Biochemist: The target is the quinol monooxygenase YgiN from Alphaproteobacteria: MLILMGHITLAPSDVAEFLADTRDFVANTRKLDGCLFYSIAMDDQASGRVLTVERWKDQDALTAHTQRPEMAEVMGKWMGTIKMDIQKYDASNERDLTN

The starting nanobody, numbered sequentially, is: DVQLVESGGGLVQAGGSLRLSCAASGFTLSDYIVYWGRQAPGKGREWVSGILFGGSVIAYASSVKGRFTISRDNAKNTLYLQMNNLKPEDTALYYCAREERRNNLYYEYWGQGTQVTVSS

In silico complex, binder last:
């Protein structure tokens, strides 16, 4: 299982448009087989910081997601504006919080 | 000793083609996010095209999509930009860049660039 988490930073004035542009992308991503968790959310408006957290079944599921035409479209629009600080981790031994 | 050396620029007529090269040394291209950017006279830097996520994503700015093709030769540690159907608005200094991203630290490494001039 893969966990991805980190920040996307951009000019504060662009954050609302970025979140609006990615809303349907996020909704469609959550429907993918192998997507266990996917969220892009405001962290700090004043610094233009957006939180992202993802869980993927395996690397093949993540790779298939990155190859979607929607991914290339979002990156073509936003990659020159955003700065991504996101890391990927292997995770095992998932259990409920109370265990 | 990170270095990026761009080449292949020049003067070309509208509708023409050029192929740019970016020779990298001091690091392995496939380990990083790498891209082409450009800067027209009197304008800010514009992101043009990049290879992301270990090569699984190739993305283009809308202004060049369908006309430009990015590629990478890992054996030569070289990034390429094939530019077709060039227009006067493509006139710019073209540079390749590497991004490094860690825990609130952000670095860009870029070369001196190669000039592309498209005459009408």
């Amino acid at each position: 299982m893969l966990i991805l988490m980190g920040h996307i930073t951009l000019a504060p004035s662009d954050v609302a448009e970025f979140l609006a542009d990615t809303r349907d992308f996020v909704a469609n991503t959550r429907k993918l087989d192998g997507c266990l968790f996917y969220s892009i959310a405001m962290d700090d408006q004043a610094s233009g910081r957006v939180l992202t957290v993802e869980r993927w079944k395996d690397q093949d599921a993540l790779t298939a997601h990155t190859q979607r035409p929607e991914m290339a479209e979002v990156m073509g629009k936003w990659m020159g504006t955003i700065k991504m600080d996101i890391q990927k981790y292997d995770a095992s031994n998932e259990r409920d919080l109370t265990n | 000793d990170v270095q990026l050396v761009e080449s292949g620029g020049g003067l070309v007529q509208a509708g023409g083609s050029l192929r740019l090269s970016c020779a990298a040394s001091g690091f392995t291209l496939s380990d990083y996010i790498v891209y082409w950017g450009r800067q027209a006279p009197g304008k800010g830097r514009e992101w043009v095209s990049g290879i992301l996520f270990g090569g699984s994503v190739i993305a283009y700015a809308s202004s060049v999509k369908g006309r430009f093709t990015i590629s990478r030769d890992n054996a030569k540690n070289t990034l390429y930009l094939q530019m077709n159907n060039l227009k006067p608005e493509d006139t710019a200094l073209y540079y390749c860049a590497r991004e490094e991203r860690r825990n609130n630290l952000y670095y860009e490494y870029w070369g001196q660039g190669t000039q592309v001039t498209v005459s009408s």

Structural biologist: Every structure here, and every gain, loss or tie, is computed rather than measured.

Biochemist: What does S56L do in the binder's CDR2?

Structural biologist: Ser56 hydrogen-bonds to target Thr66. The variant is predicted to bind better and becomes the reference. Leucine lies against target Thr63, Thr66 and Gln67, and this wider coverage of the helix probably outweighs the lost hydrogen bonds, including one from binder Asn103 to target Asp85.

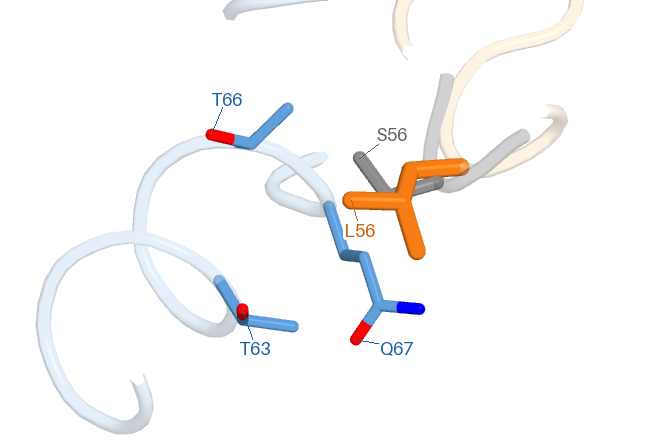
S56L beside target Thr63, Thr66 and Gln67, with the old side chain gray, the new orange and target residues blue. The close-ups each come from a single predicted structure, whose polar contacts are dashed; a bond that most other predictions lack is treated as absent in the text.

Biochemist: And R101K, in CDR3?

Structural biologist: Arg101 forms a salt bridge with target Asp85. Predicted binding is about the same, so the reference stays. Lysine keeps the bridge, presumably because either positive charge serves.

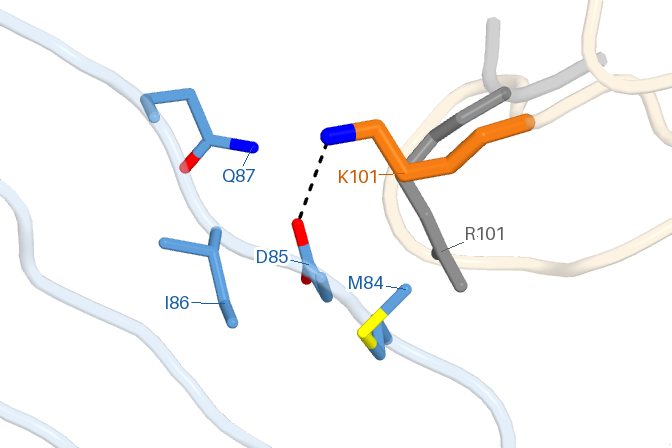
R101K near target Met84, Asp85 and Gln87.

Biochemist: What about E99M in the same loop?

Structural biologist: Glu99 only grazes target Met79 and Lys83. The variant is predicted to bind far worse, with no reliable placement on the target. Such light contacts don't explain the drop, though a negative charge near Lys83 may matter.

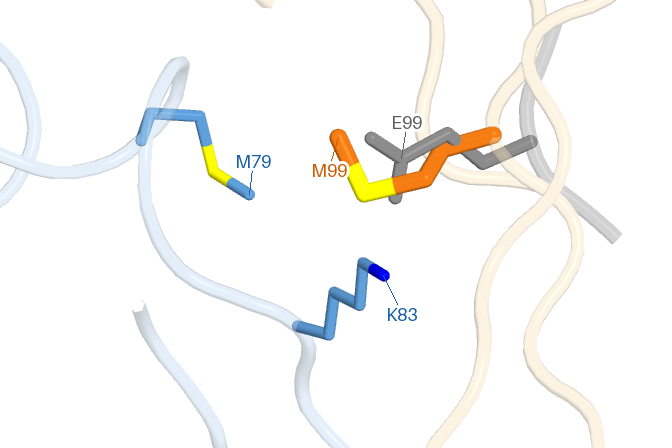
E99M with target Met79 and Lys83.

Biochemist: How does Y106T+E108Q fare?

Structural biologist: Both CDR3 residues hold target Lys83, Tyr106 through packing and a hydrogen bond, Glu108 through a salt bridge. The pair greatly underperforms in silico and gives no trustworthy complex. Loosening both holds could be responsible, but I can't separate them.

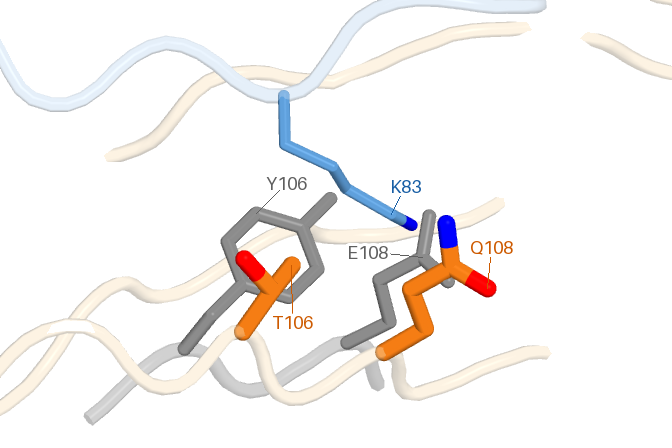
Y106T+E108Q around target Lys83.

Biochemist: This round brings N104H+Y106F.

Structural biologist: In CDR3, Asn104 just brushes target Asp85, while Tyr106 engages target Lys83. This design is predicted to bind far better, and both substitutions carry forward. His104 packs against Asp85 and hydrogen-bonds to it, while Phe106 stays against Lys83 without the hydroxyl's bond. A firmer grip on that strand seems likely, although this round isolates neither change.

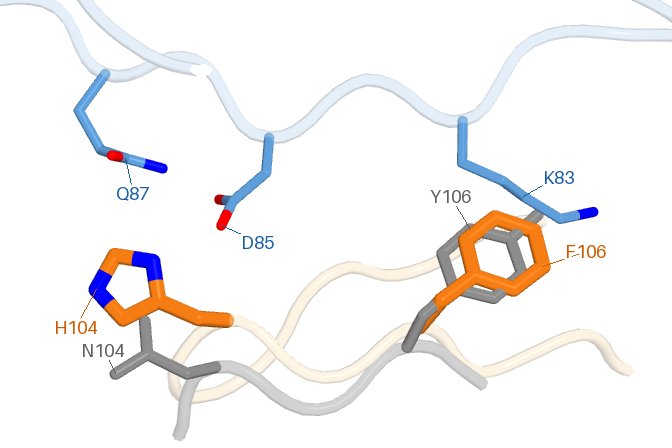
N104H+Y106F facing target Lys83, Asp85 and Gln87.

Biochemist: What happens with I33D+R101L?

Structural biologist: Ile33, in CDR1, touches target Met79. Arg101 now bonds to the backbone of target Met84 as well as pairing with Asp85. The variant outperforms the reference in silico and replaces it. Asp33 has no stable contact, and Leu101 rests against Asp85. Meanwhile, binder Glu99 gains a salt bridge to target Lys83, and binder Phe106 reaches Met84, so the pair's benefit may be indirect.

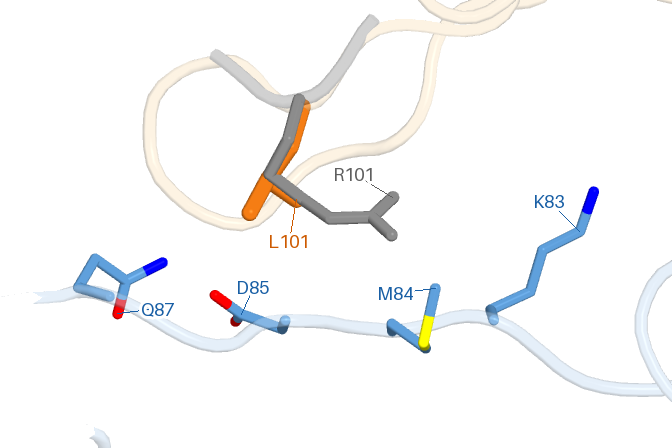
R101L alongside target Lys83, Met84 and Asp85.

Biochemist: Back in CDR2, what of L56Y+V57S?

Structural biologist: Leu56 spans target Thr63, Thr66 and Gln67, and Val57 meets target Thr66 and Ala72. Predicted binding is far worse. Tyrosine retains only Thr63, while serine exchanges its packing for a hydrogen bond to the Thr66 backbone. The loop probably fits the helices less snugly.

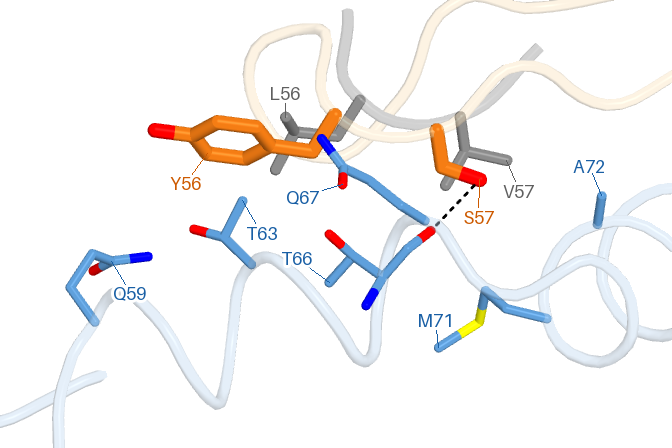
L56Y+V57S among target Thr63, Thr66, Gln67 and Ala72.

Biochemist: And H104N+F106M?

Structural biologist: His104 bonds to target Asp85, and Phe106 covers target Lys83 through Asp85. In silico, this variant underperforms by a wide margin. Asparagine scarcely reaches Asp85 and methionine touches only Lys83, suggesting a looser hold on the strand.

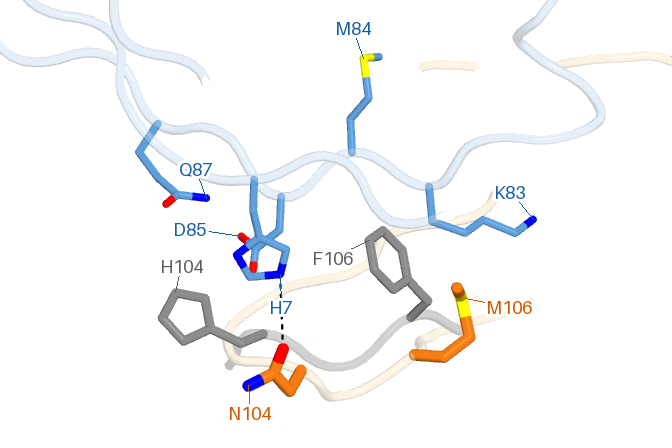
H104N+F106M near target Lys83, Met84 and Asp85.

Biochemist: How about L56N+L101H?

Structural biologist: Leu56 sits on the target helix around Thr66, and Leu101 on target Asp85. The design is predicted to bind worse. Asn56 hydrogen-bonds to target Gln67, and His101 to the backbone of target Met84. Those bonds apparently fail to repay reduced packing and the loss of binder Glu99's bridge to target Lys83.

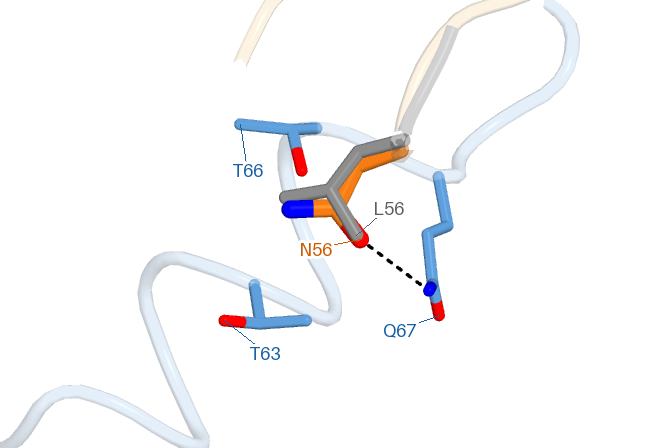
L56N beside target Thr63, Thr66 and Gln67.

Biochemist: What comes of A59G+E99D?

Structural biologist: Ala59, in CDR2, nestles against target Ala72 and Met75, while Glu99 pairs with target Lys83. The variant heavily underperforms in silico, and no dependable pose emerges. Both side chains shorten, so glycine may leave a gap, or aspartate may fall short of the lysine.

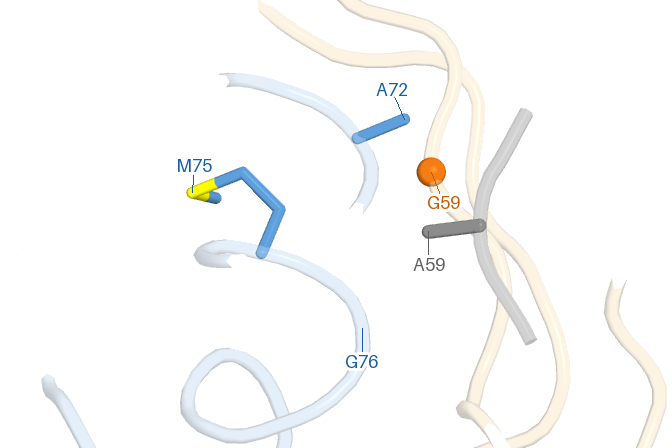
A59G with target Ala72, Met75 and Gly76.

Biochemist: And F53E+F106W?

Structural biologist: Phe53, in CDR2, lies among target Thr66, Met71, Met75 and Met84, and Phe106 lines the strand. This pair is predicted to bind worse. Glu53 keeps only Thr66 and Met75, while Trp106 packs against target Lys83 and Met84 and bonds to the latter's backbone. Putting a charge among methionines is plausibly costly, though tryptophan's share is unknown.

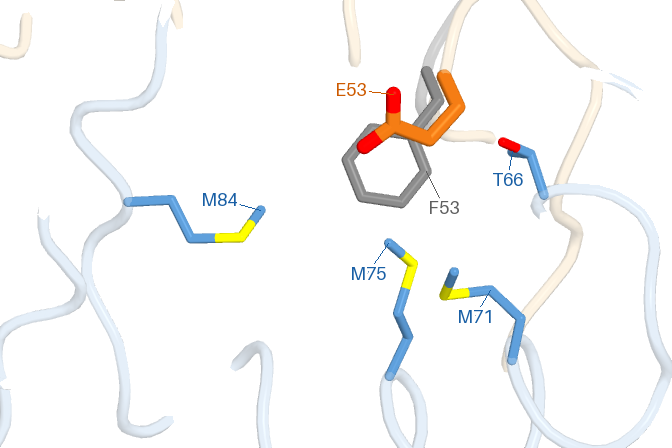
F53E amid target Thr66, Met71, Met75 and Met84.

Biochemist: What does L52W+F106L give?

Structural biologist: Leu52, in CDR2, contacts target Met75 and Met79, and Phe106 contacts target Lys83 through Asp85. Binding is predicted to be far worse, with no convincing arrangement of the complex. Tryptophan might be too bulky for the methionine patch, but that is conjecture.

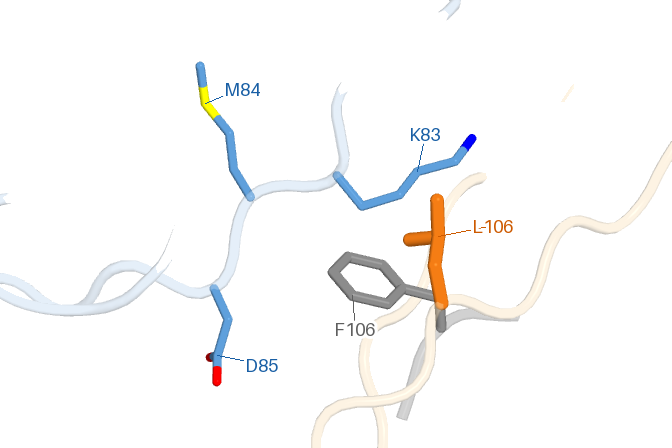
F106L next to target Lys83, Met84 and Asp85.

Biochemist: What about F106V alone?

Structural biologist: It removes the ring from those same strand residues. The result is a tie in silico, and the reference stays. Valine touches only target Lys83, so the ring's other contacts seem dispensable.

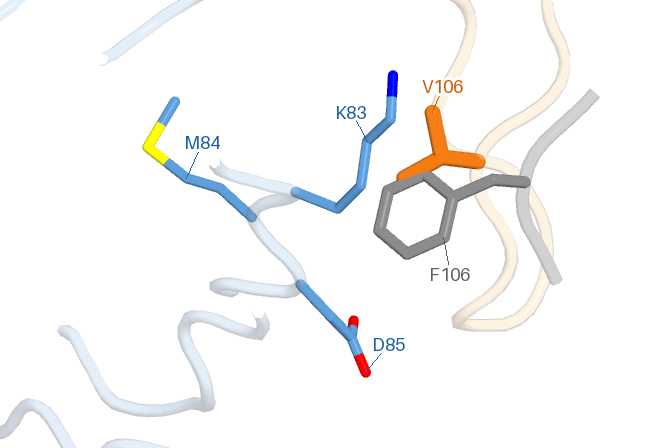
F106V facing target Lys83, Met84 and Asp85.

Biochemist: How does L52Q+V57I compare?

Structural biologist: Leu52 rests on target Met75 and Met79, and Val57 on target Thr66 and Ala72. The variant is predicted to bind far worse. Gln52 loses Met75, while Ile57 meets target Thr66, Met71 and Met75. Binder Phe53 loses both those methionines, so added polarity, added bulk or both may disrupt the hydrophobic cluster.

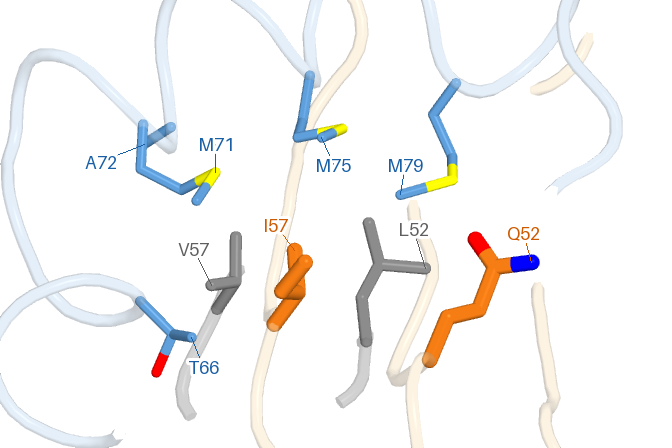
L52Q+V57I among target Thr66, Met71, Met75 and Met79.

Biochemist: And F53N+A59G?

Structural biologist: Phe53 and Ala59 both touch target Met75 and residues around it. The pair underperforms severely in silico, leaving the binder's placement uncertain. Stripping nonpolar surface from two positions probably leaves that patch poorly covered.

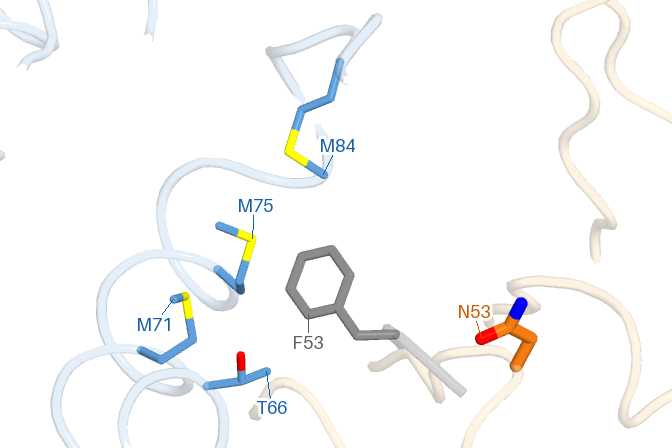
F53N, overlaid on the reference's pose, with target Thr66, Met71, Met75 and Met84.

Biochemist: What does F106Y do?

Structural biologist: Phe106 runs along target Lys83 through Asp85. Predicted binding is essentially unchanged, so phenylalanine stays. Tyrosine, like valine, contacts just Lys83. This tolerance suggests that binder His104 supplies most of the gain from N104H+Y106F, although the surrounding sequence now differs.

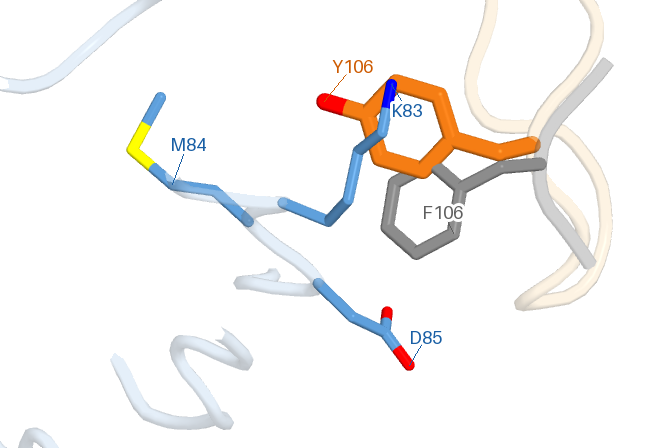
F106Y alongside target Lys83, Met84 and Asp85.

Biochemist: And the round with L56D+L101V?

Structural biologist: Leu56 covers target Thr63, Thr66 and Gln67, and Leu101 touches target Asp85. The variant roughly matches the reference in silico and isn't adopted. Val101 keeps Asp85, while Asp56 keeps Thr66 and Gln67, adding a hydrogen bond to Gln67 that may offset losing Thr63.

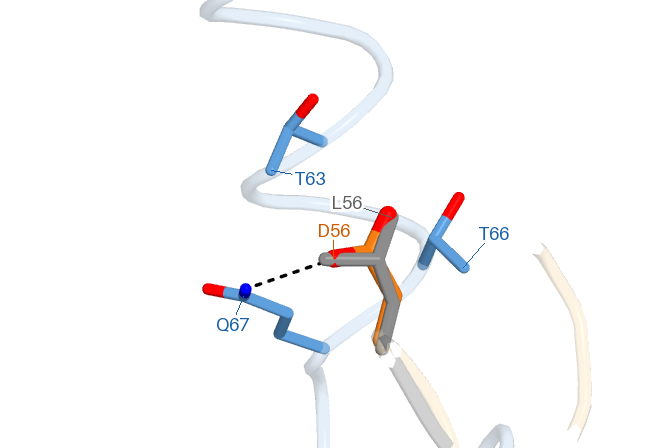
L56D near target Thr63, Thr66 and Gln67.

Biochemist: What about E99W+F106Q?

Structural biologist: Glu99 pairs with target Lys83, on the strand that Phe106 covers. This design is predicted to bind far worse. Trp99 leans on target Met79, and Gln106 touches only Lys83. Since position 106 tolerates other changes, the missing salt bridge is the likelier cause.

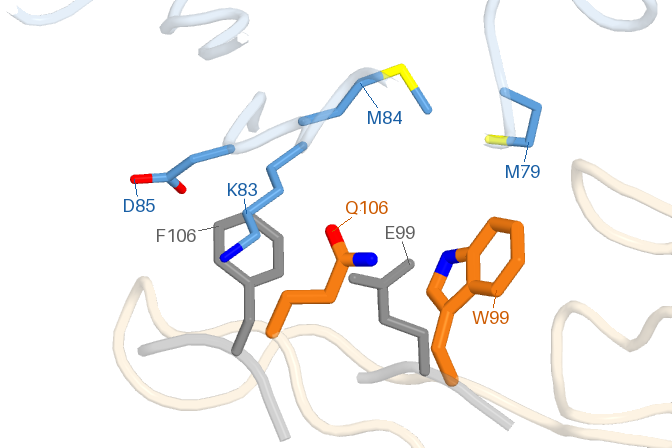
E99W+F106Q with target Met79, Lys83, Met84 and Asp85.

Biochemist: Which design ranks highest overall?

Structural biologist: The one carrying I33D+S56L+R101L+N104H+Y106F, which is predicted to bind far better than the start, with a confidently modelled interface: DVQLVESGGGLVQAGGSLRLSCAASGFTLSDYDVYWGRQAPGKGREWVSGILFGGLVIAYASSVKGRFTISRDNAKNTLYLQMNNLKPEDTALYYCAREELRNHLFYEYWGQGTQVTVSS

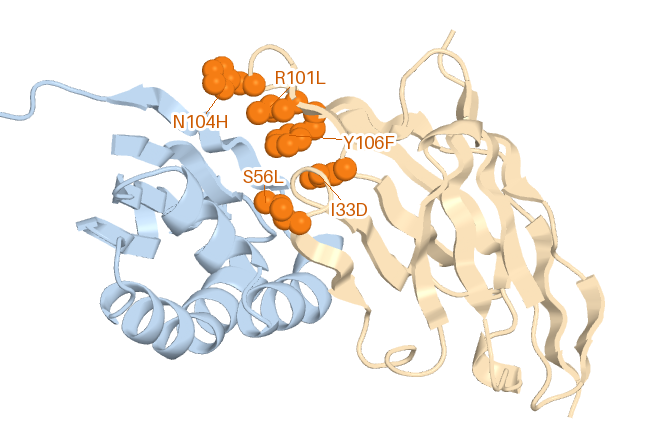
The whole final complex, with the target pale blue, the binder pale orange and side chains that differ from the start as orange spheres.

Biochemist: So what does this target want from a binder?

Structural biologist: The predictions favor nonpolar cover over the target's Met71, Met75 and Met79, provided by binder Leu52, Phe53, Ala59 and framework Trp47, with Val57 alongside. At binder position 56, they favor a side chain that packs against both target Thr66 and Gln67, as leucine and aspartate do.

On the target's strand, they favor binder Glu99 pairing with Lys83 and binder His104 hydrogen-bonding to Asp85. Binder position 101 needs no positive charge, and position 106 accepts phenylalanine, tyrosine or valine.

They argue against replacing Glu99 or His104, and against putting polar residues, glycine or much bulkier side chains into the hydrophobic cluster, though most of that evidence comes from paired substitutions. An added hydrogen bond is not expected to help if it costs that packing or the bridge to target Lys83.